# Minibinder edits against Candidatus Shapirobacteria glutamyl-tRNA amidotransferase

The starting design is an 83-residue minibinder that lays its third helix across a helical face of glutamyl-tRNA amidotransferase from Candidatus Shapirobacteria. The target sequence may represent just one domain of that protein. All structures and binding outcomes here are computed predictions, and none comes from an experiment.

Target sequence: MAILTQIENDLKTALKARDGTTVATVRVLLAEIRNQQIALHGSKDETLKDEHIVALVRQEIKKRREAIQLYQQGKRPELAEKEKKEMEILSKYLPQQISAEELEKVVKQAIKEAGAKDSRDFGKVMGVVMAKVKGKADGSQVAEIVKKSLEIFL

Starting design: SRELRELVKRFIERYRERIDAYAESDEDFDFEAFRGLLREFAGGRDFDEDDAEEYINDYIALKRRRRKSEELAEAAREINGDR

This is the structural model for those sequences.
């Protein structure tokens, strides 16, 4: 089932269940997806590929993560908790995530395959890793691990 | 379509106070209250009313999120006021 179809079905289910938090969260996500479809294709009738939708989901999660940090700094735990619930709802649409341990193994293999020797090879290693994980890991997390691996092992 | 999205954009501007009231609250958008007005605004042209409702709901959802983001930015400035 395409991710967009799953998101649309979840909105219908949340409306029937009167789950206001899920409705509000999913409507923002769908609105962003439709805006991106129009920007790329000139019409909302052409669907985005799942990989582009996953990227939008990650952007929406990042916004909530940043809000959580600010609300915690401001001693507003009730608002931080509301953002956490929305982030959990959005996380449902991410593909199964690779563990940190498995990601480190993929990075080590990518270093070998790329013939990487030092930090100047960061871009080459990133390219290999991102092709292998195909959206199962956050690009910022991958970059951090690749950078550390090149600094430590090389 | 692009035409429908522009029609709805102009419709939202015409009825901004009434539509924005939904973004300031948690009330579900009452499209039935606006359906006839939208038909008249379109000058009798046919259009997909389900898509139009969807576009208005998109506007309300994004406006609610932007208002929350603005409140967060103000709170962050107060926390980091000497930064």

Early in helix 3, binder E54 and D58 form salt bridges with target R34, while binder N57, A61 and L62 cover target R27, V28, A31 and E32. Midway along, binder R65 and K68 face a charged area that includes target R64, K82, E83 and E86. Further on, binder L72, A76 and I79 rest against target A67, L70, Y71 and G74. Each candidate is a single edit to the parent sequence, meaning the best design so far.

1. Introduced into the binder, L62→D gives a predicted affinity that is conserved. The helix 3 leucine lies against target A31 and E32, whereas aspartate only grazes A31 and N35. The binder shifts, gaining salt bridges from its D26 and D28 to target K82 and R27, respectively, and losing the one from its R65 to target E83. These changes may offset each other, and the edit is not kept.

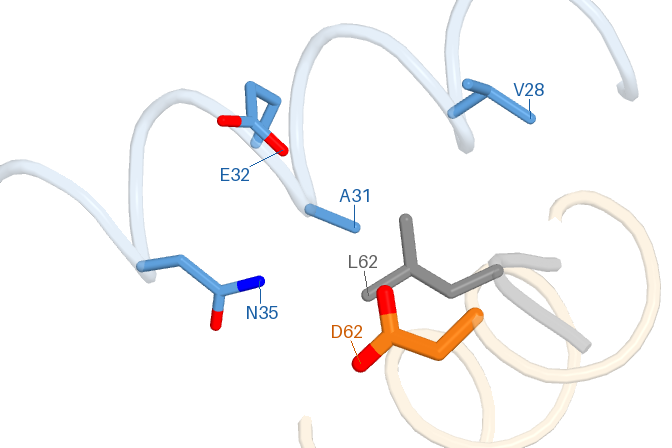
L62→D, with the old side chain in gray, the new one in orange, and target V28, A31, E32 and N35 in blue. Each close-up shows one of several predicted models, with close polar atoms joined by dashes; a bond that most other predictions lack is treated as absent in the text.

2. What happens to predicted binding with R65→E is that it goes up sharply. The arginine, midway along helix 3, pairs with target E83 and E86 but presses against the positive target R64. Glutamate keeps the contact with target V28 and forms a salt bridge with that same R64. Turning repulsion into attraction probably outweighs both the lost pairings and the new proximity to target E60. This candidate becomes the parent sequence.

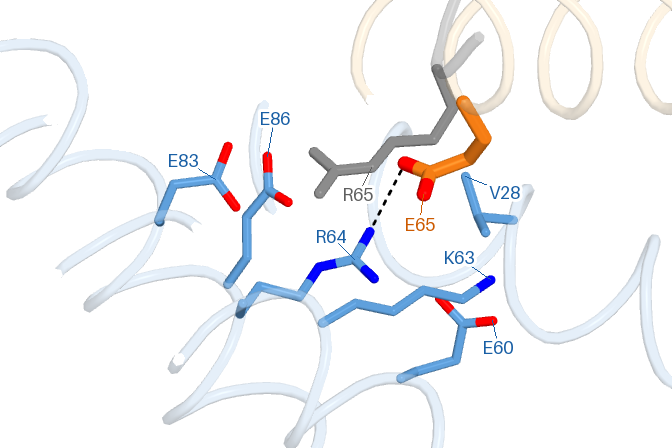
R65→E among target V28, E60, K63, R64, E83 and E86.

3. L72→F is expected to leave binding as is. Late in helix 3, phenylalanine covers target A67, L70 and Y71 just as leucine does, so the larger ring seems to find little extra to hold. Binder I79 gains contact with target L70, while binder K68 fits less closely against target E83. The parent sequence keeps leucine.

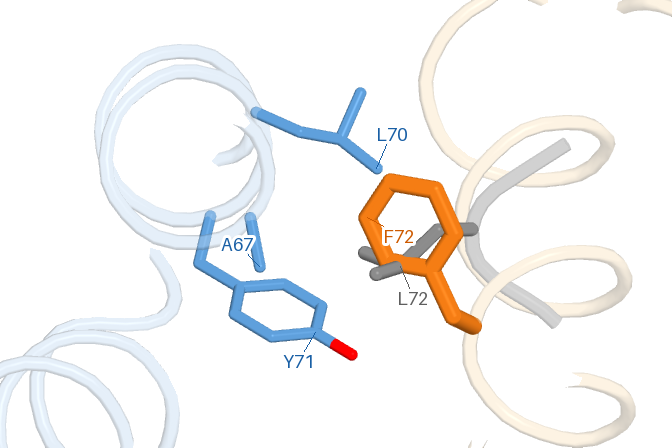
L72→F beside target A67, L70 and Y71.

4. With A75→V in the binder, the modelled affinity is improved. Alanine at this helix 3 position makes no consistent contact, but valine reaches target Y71. Its branched, nonpolar side chain plausibly buries part of the aromatic ring, enough to outweigh the lost contact between binder A76 and target L70. The edit joins R65→E in the parent sequence.

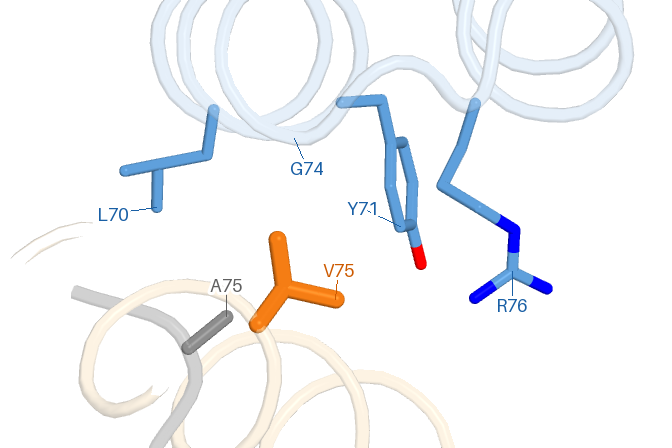
A75→V with target L70, Y71, G74 and R76.

5. With D28→I, computed binding goes up. The aspartate sits in a binder loop and only brushes target V23. Isoleucine settles against target L15, R18, G20 and V23, and nearby binder D26 gains contact with target G20 and T21, including a hydrogen bond to T21. Binder L62 and K68 lose some close contact with target E32 and E83, respectively. The likely benefit is a hydrophobic anchor for the loop, on a patch poorly suited to a carboxylate. The edit is carried forward.

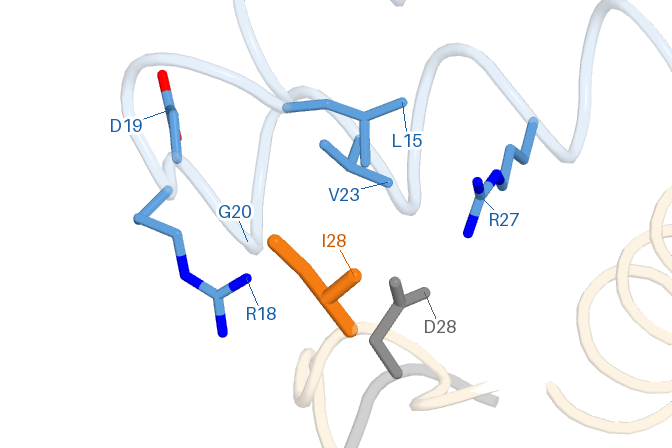
D28→I with target L15, R18, D19, G20, V23 and R27.

6. L72→E is expected to make no real difference to binding. Glutamate still lies along target A67, L70 and Y71, presumably through its methylene groups, though its charge comes near target E83. New contacts from binder E71 to target L79 and from binder V75 to target L70 may compensate. The parent sequence is unchanged.

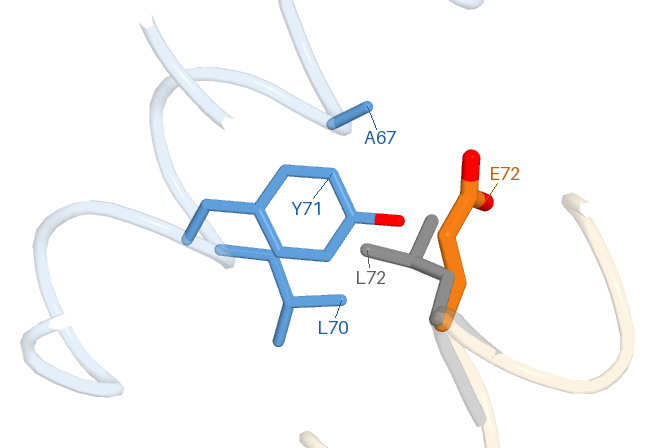
L72→E beside target A67, L70 and Y71.

7. Placed in the binder, L72→N yields a predicted affinity much like that of the parent sequence. The polar asparagine retains target L70 but gives up the leucine's contacts with A67 and Y71. Its neighbours may take up the slack, since binder V75 and A76 now touch target L70 and binder E71 reaches target L79. The edit is set aside.

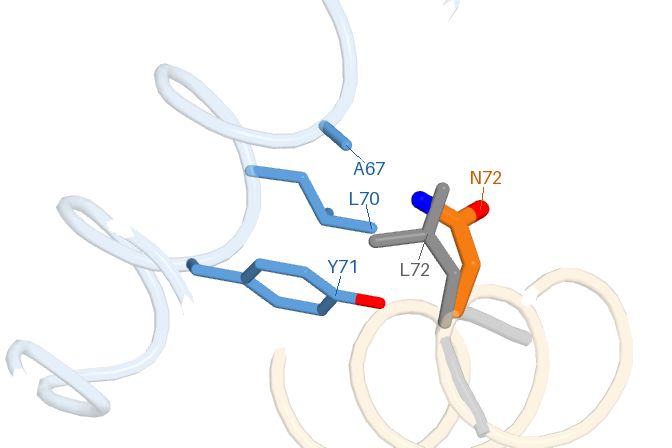
L72→N near target A67, L70 and Y71.

8. What happens to modelled binding with K68→R is that it stays put. Either residue at this helix 3 position bridges to target E83 and E86 while sitting near the like-charged target R64. Arginine fits more closely against E83, but the charge pairing is the same, which may be what matters here. Lysine stays.

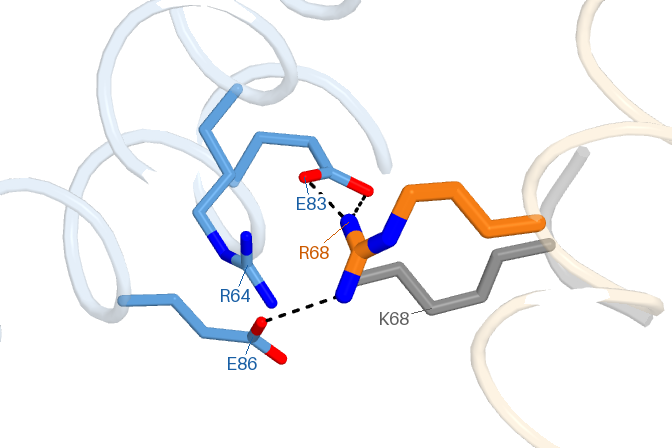
K68→R with target R64, E83 and E86.

9. E65→D is expected to leave binding where it is. In the current parent sequence, glutamate touches target V28 and bridges to target K63 and R64, with target E60 and E86 nearby. The shorter aspartate keeps only the K63 bridge, leaves V28 and lies near target E32 and E60. Taken with candidate 2, this suggests that charge matters more than reach at binder position 65. Glutamate is retained.

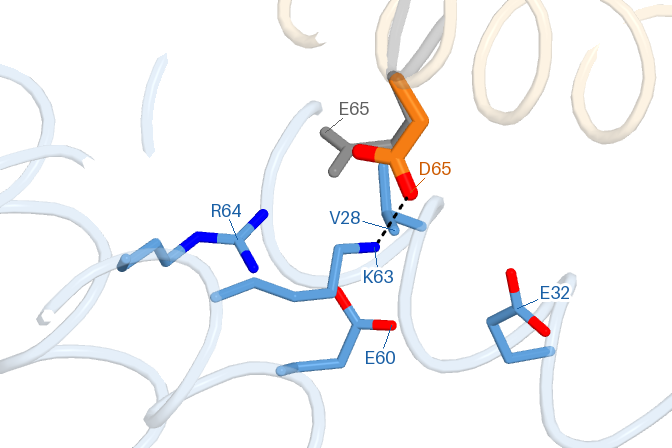
E65→D among target V28, E32, E60, K63 and R64.

10. Introduced into the binder, L62→F gives a computed affinity that is conserved. Leucine now contacts only target A31, and phenylalanine extends to target E32 and N35 as well. Those polar side chains probably offer a ring little reward, and binder A61 loses contact with target R27. The edit is not adopted.

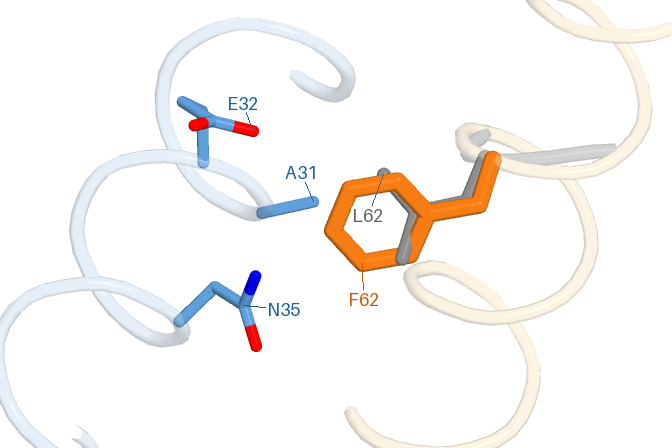
L62→F beside target A31, E32 and N35.

11. With L62→Y, predicted binding holds steady. Tyrosine gives up the contact with target A31 and finds no lasting replacement, and binder A61 again parts from target R27. Since aspartate and phenylalanine are also tolerated, binder position 62 appears to contribute little. The parent sequence keeps leucine.

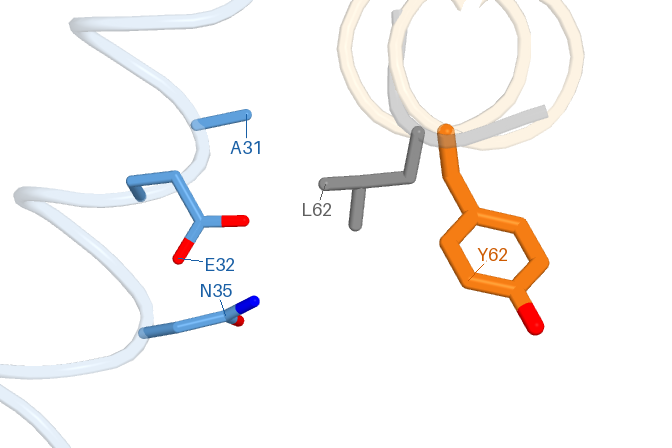
L62→Y with target A31, E32 and N35.

12. L72→Y is expected to leave binding as is. Tyrosine preserves the contacts with target A67, L70 and Y71 and adds a backbone hydrogen bond to Y71. Binder V75 and A76 also meet target L70, and binder E71 meets target L79. The contacts do not explain why these additions bring no gain, and the edit is not kept.

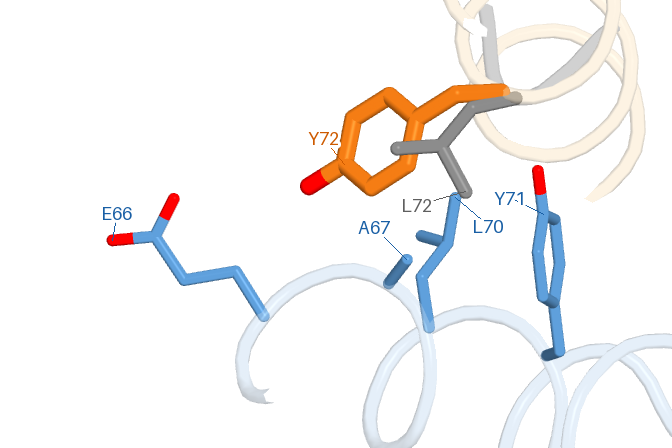
L72→Y with target E66, A67, L70 and Y71.

13. A binder carrying V75→L has about the same predicted affinity as the parent sequence. Leucine holds on to target Y71 and also reaches target G74, while binder K68 draws closer to target E83. Reaching Y71 seems to be the useful part, and valine already does so. Valine stays.

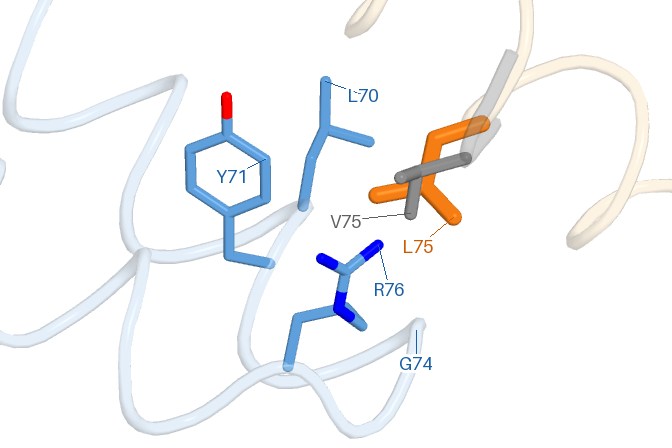
V75→L near target L70, Y71, G74 and R76.

14. What happens to computed binding with E54→K is that it stays put. Early in helix 3, the salt bridge to target R34 gives way to a pairing of like charges, although lysine still lies against the arginine. Binder D58, also a partner of R34, gains closer contact with it and may cushion the reversal. The parent sequence keeps glutamate.

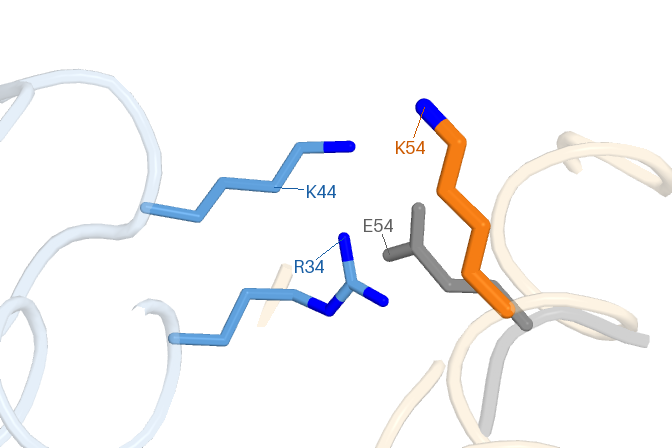
E54→K with target R34 and K44.

15. L72→R is expected to neither improve nor weaken binding. Arginine spans target A67, L70 and Y71 as leucine does and adds a salt bridge to target E83, but it also approaches the positive target R64. Among the changes elsewhere, binder D26 loses its bridge to target K82 and binder V75 gains contact with target L70. The gains and losses plausibly cancel, and the edit is dropped.

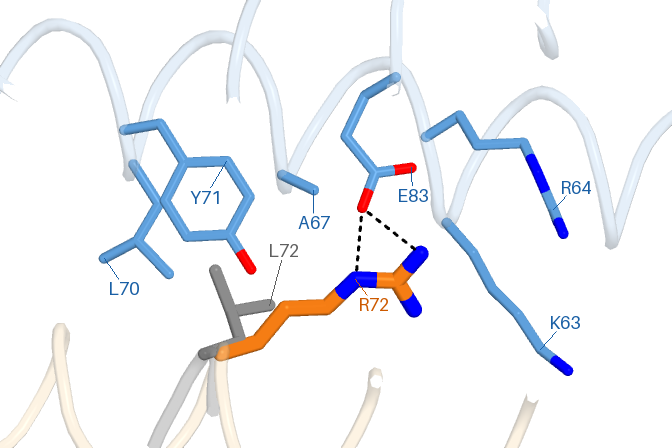
L72→R among target K63, R64, A67, L70, Y71 and E83.

16. Introduced into the binder, E78→N leaves the modelled affinity essentially unchanged. The glutamate, near the end of helix 3, has only a glancing contact with target R76, and asparagine has none that persists. The position seems too peripheral for its charge to matter much. The parent sequence stands.

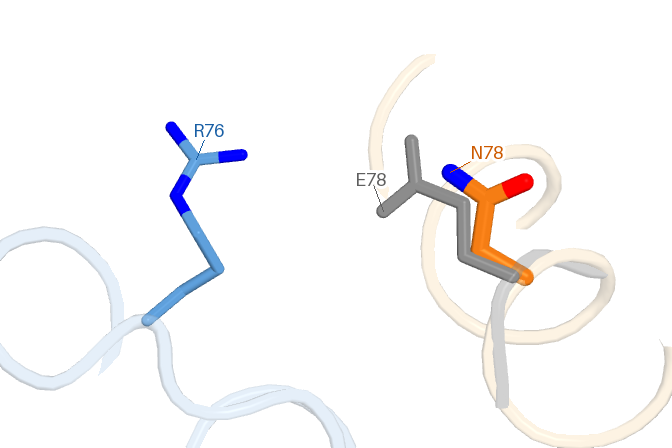
E78→N with target R76.

17. With L72→M, predicted binding stays level. The flexible, nonpolar methionine covers target A67, L70 and Y71 as leucine does, and binder E71 picks up target L79. This fits the tolerance shown by every other edit at the position, and leucine is retained.

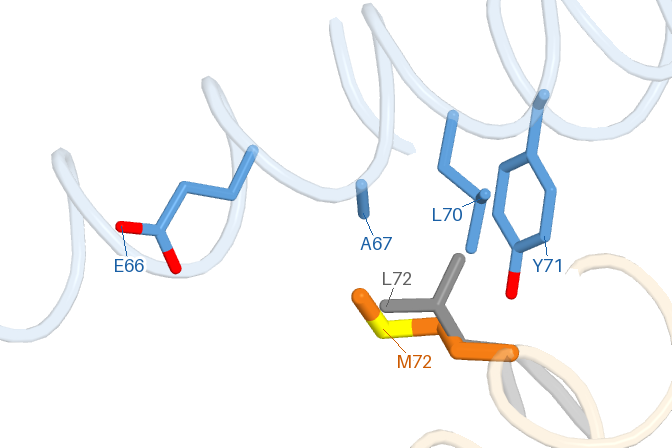
L72→M beside target E66, A67, L70 and Y71.

The best design overall is candidate 5, which carries R65→E, A75→V and D28→I. It is predicted to bind far better than the starting design, and its interface is modelled with confidence.

Final design: SRELRELVKRFIERYRERIDAYAESDEIFDFEAFRGLLREFAGGRDFDEDDAEEYINDYIALKRERRKSEELAEVAREINGDR

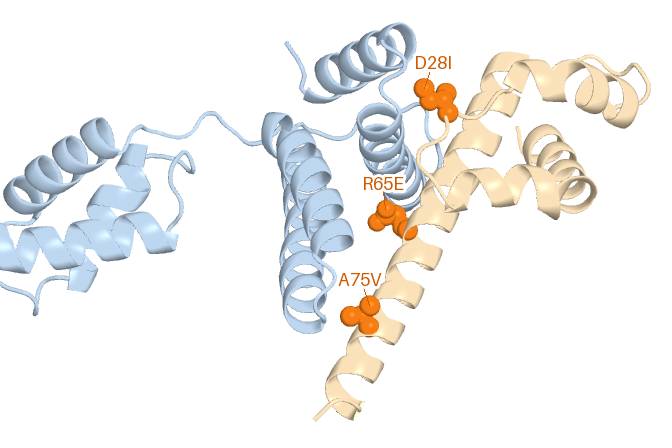
The final complex, with the target in pale blue, the binder in pale orange, and the side chains changed by D28→I, R65→E and A75→V as orange spheres.

Against this target, the predictions most strongly favor an acidic side chain at binder position 65, facing target K63 and R64, with glutamate and aspartate serving about equally. They also favor a hydrophobic residue such as isoleucine at loop position 28, against target L15 and V23, and valine or leucine at position 75 to reach target Y71. Lysine or arginine at binder position 68 pairs with target E83 and E86. Binder D26, N57, D58, A61, R64 and I79 also line the modelled interface, though no edit tests them.

The predictions are largely indifferent to the edits tried at binder positions 54, 62, 72 and 78, where extra bulk or a different charge brings no clear gain. What they disfavor is arginine at position 65 beside the target's own R64, aspartate at position 28 by the nonpolar patch, and a side chain at position 75 too short to reach the target's tyrosine.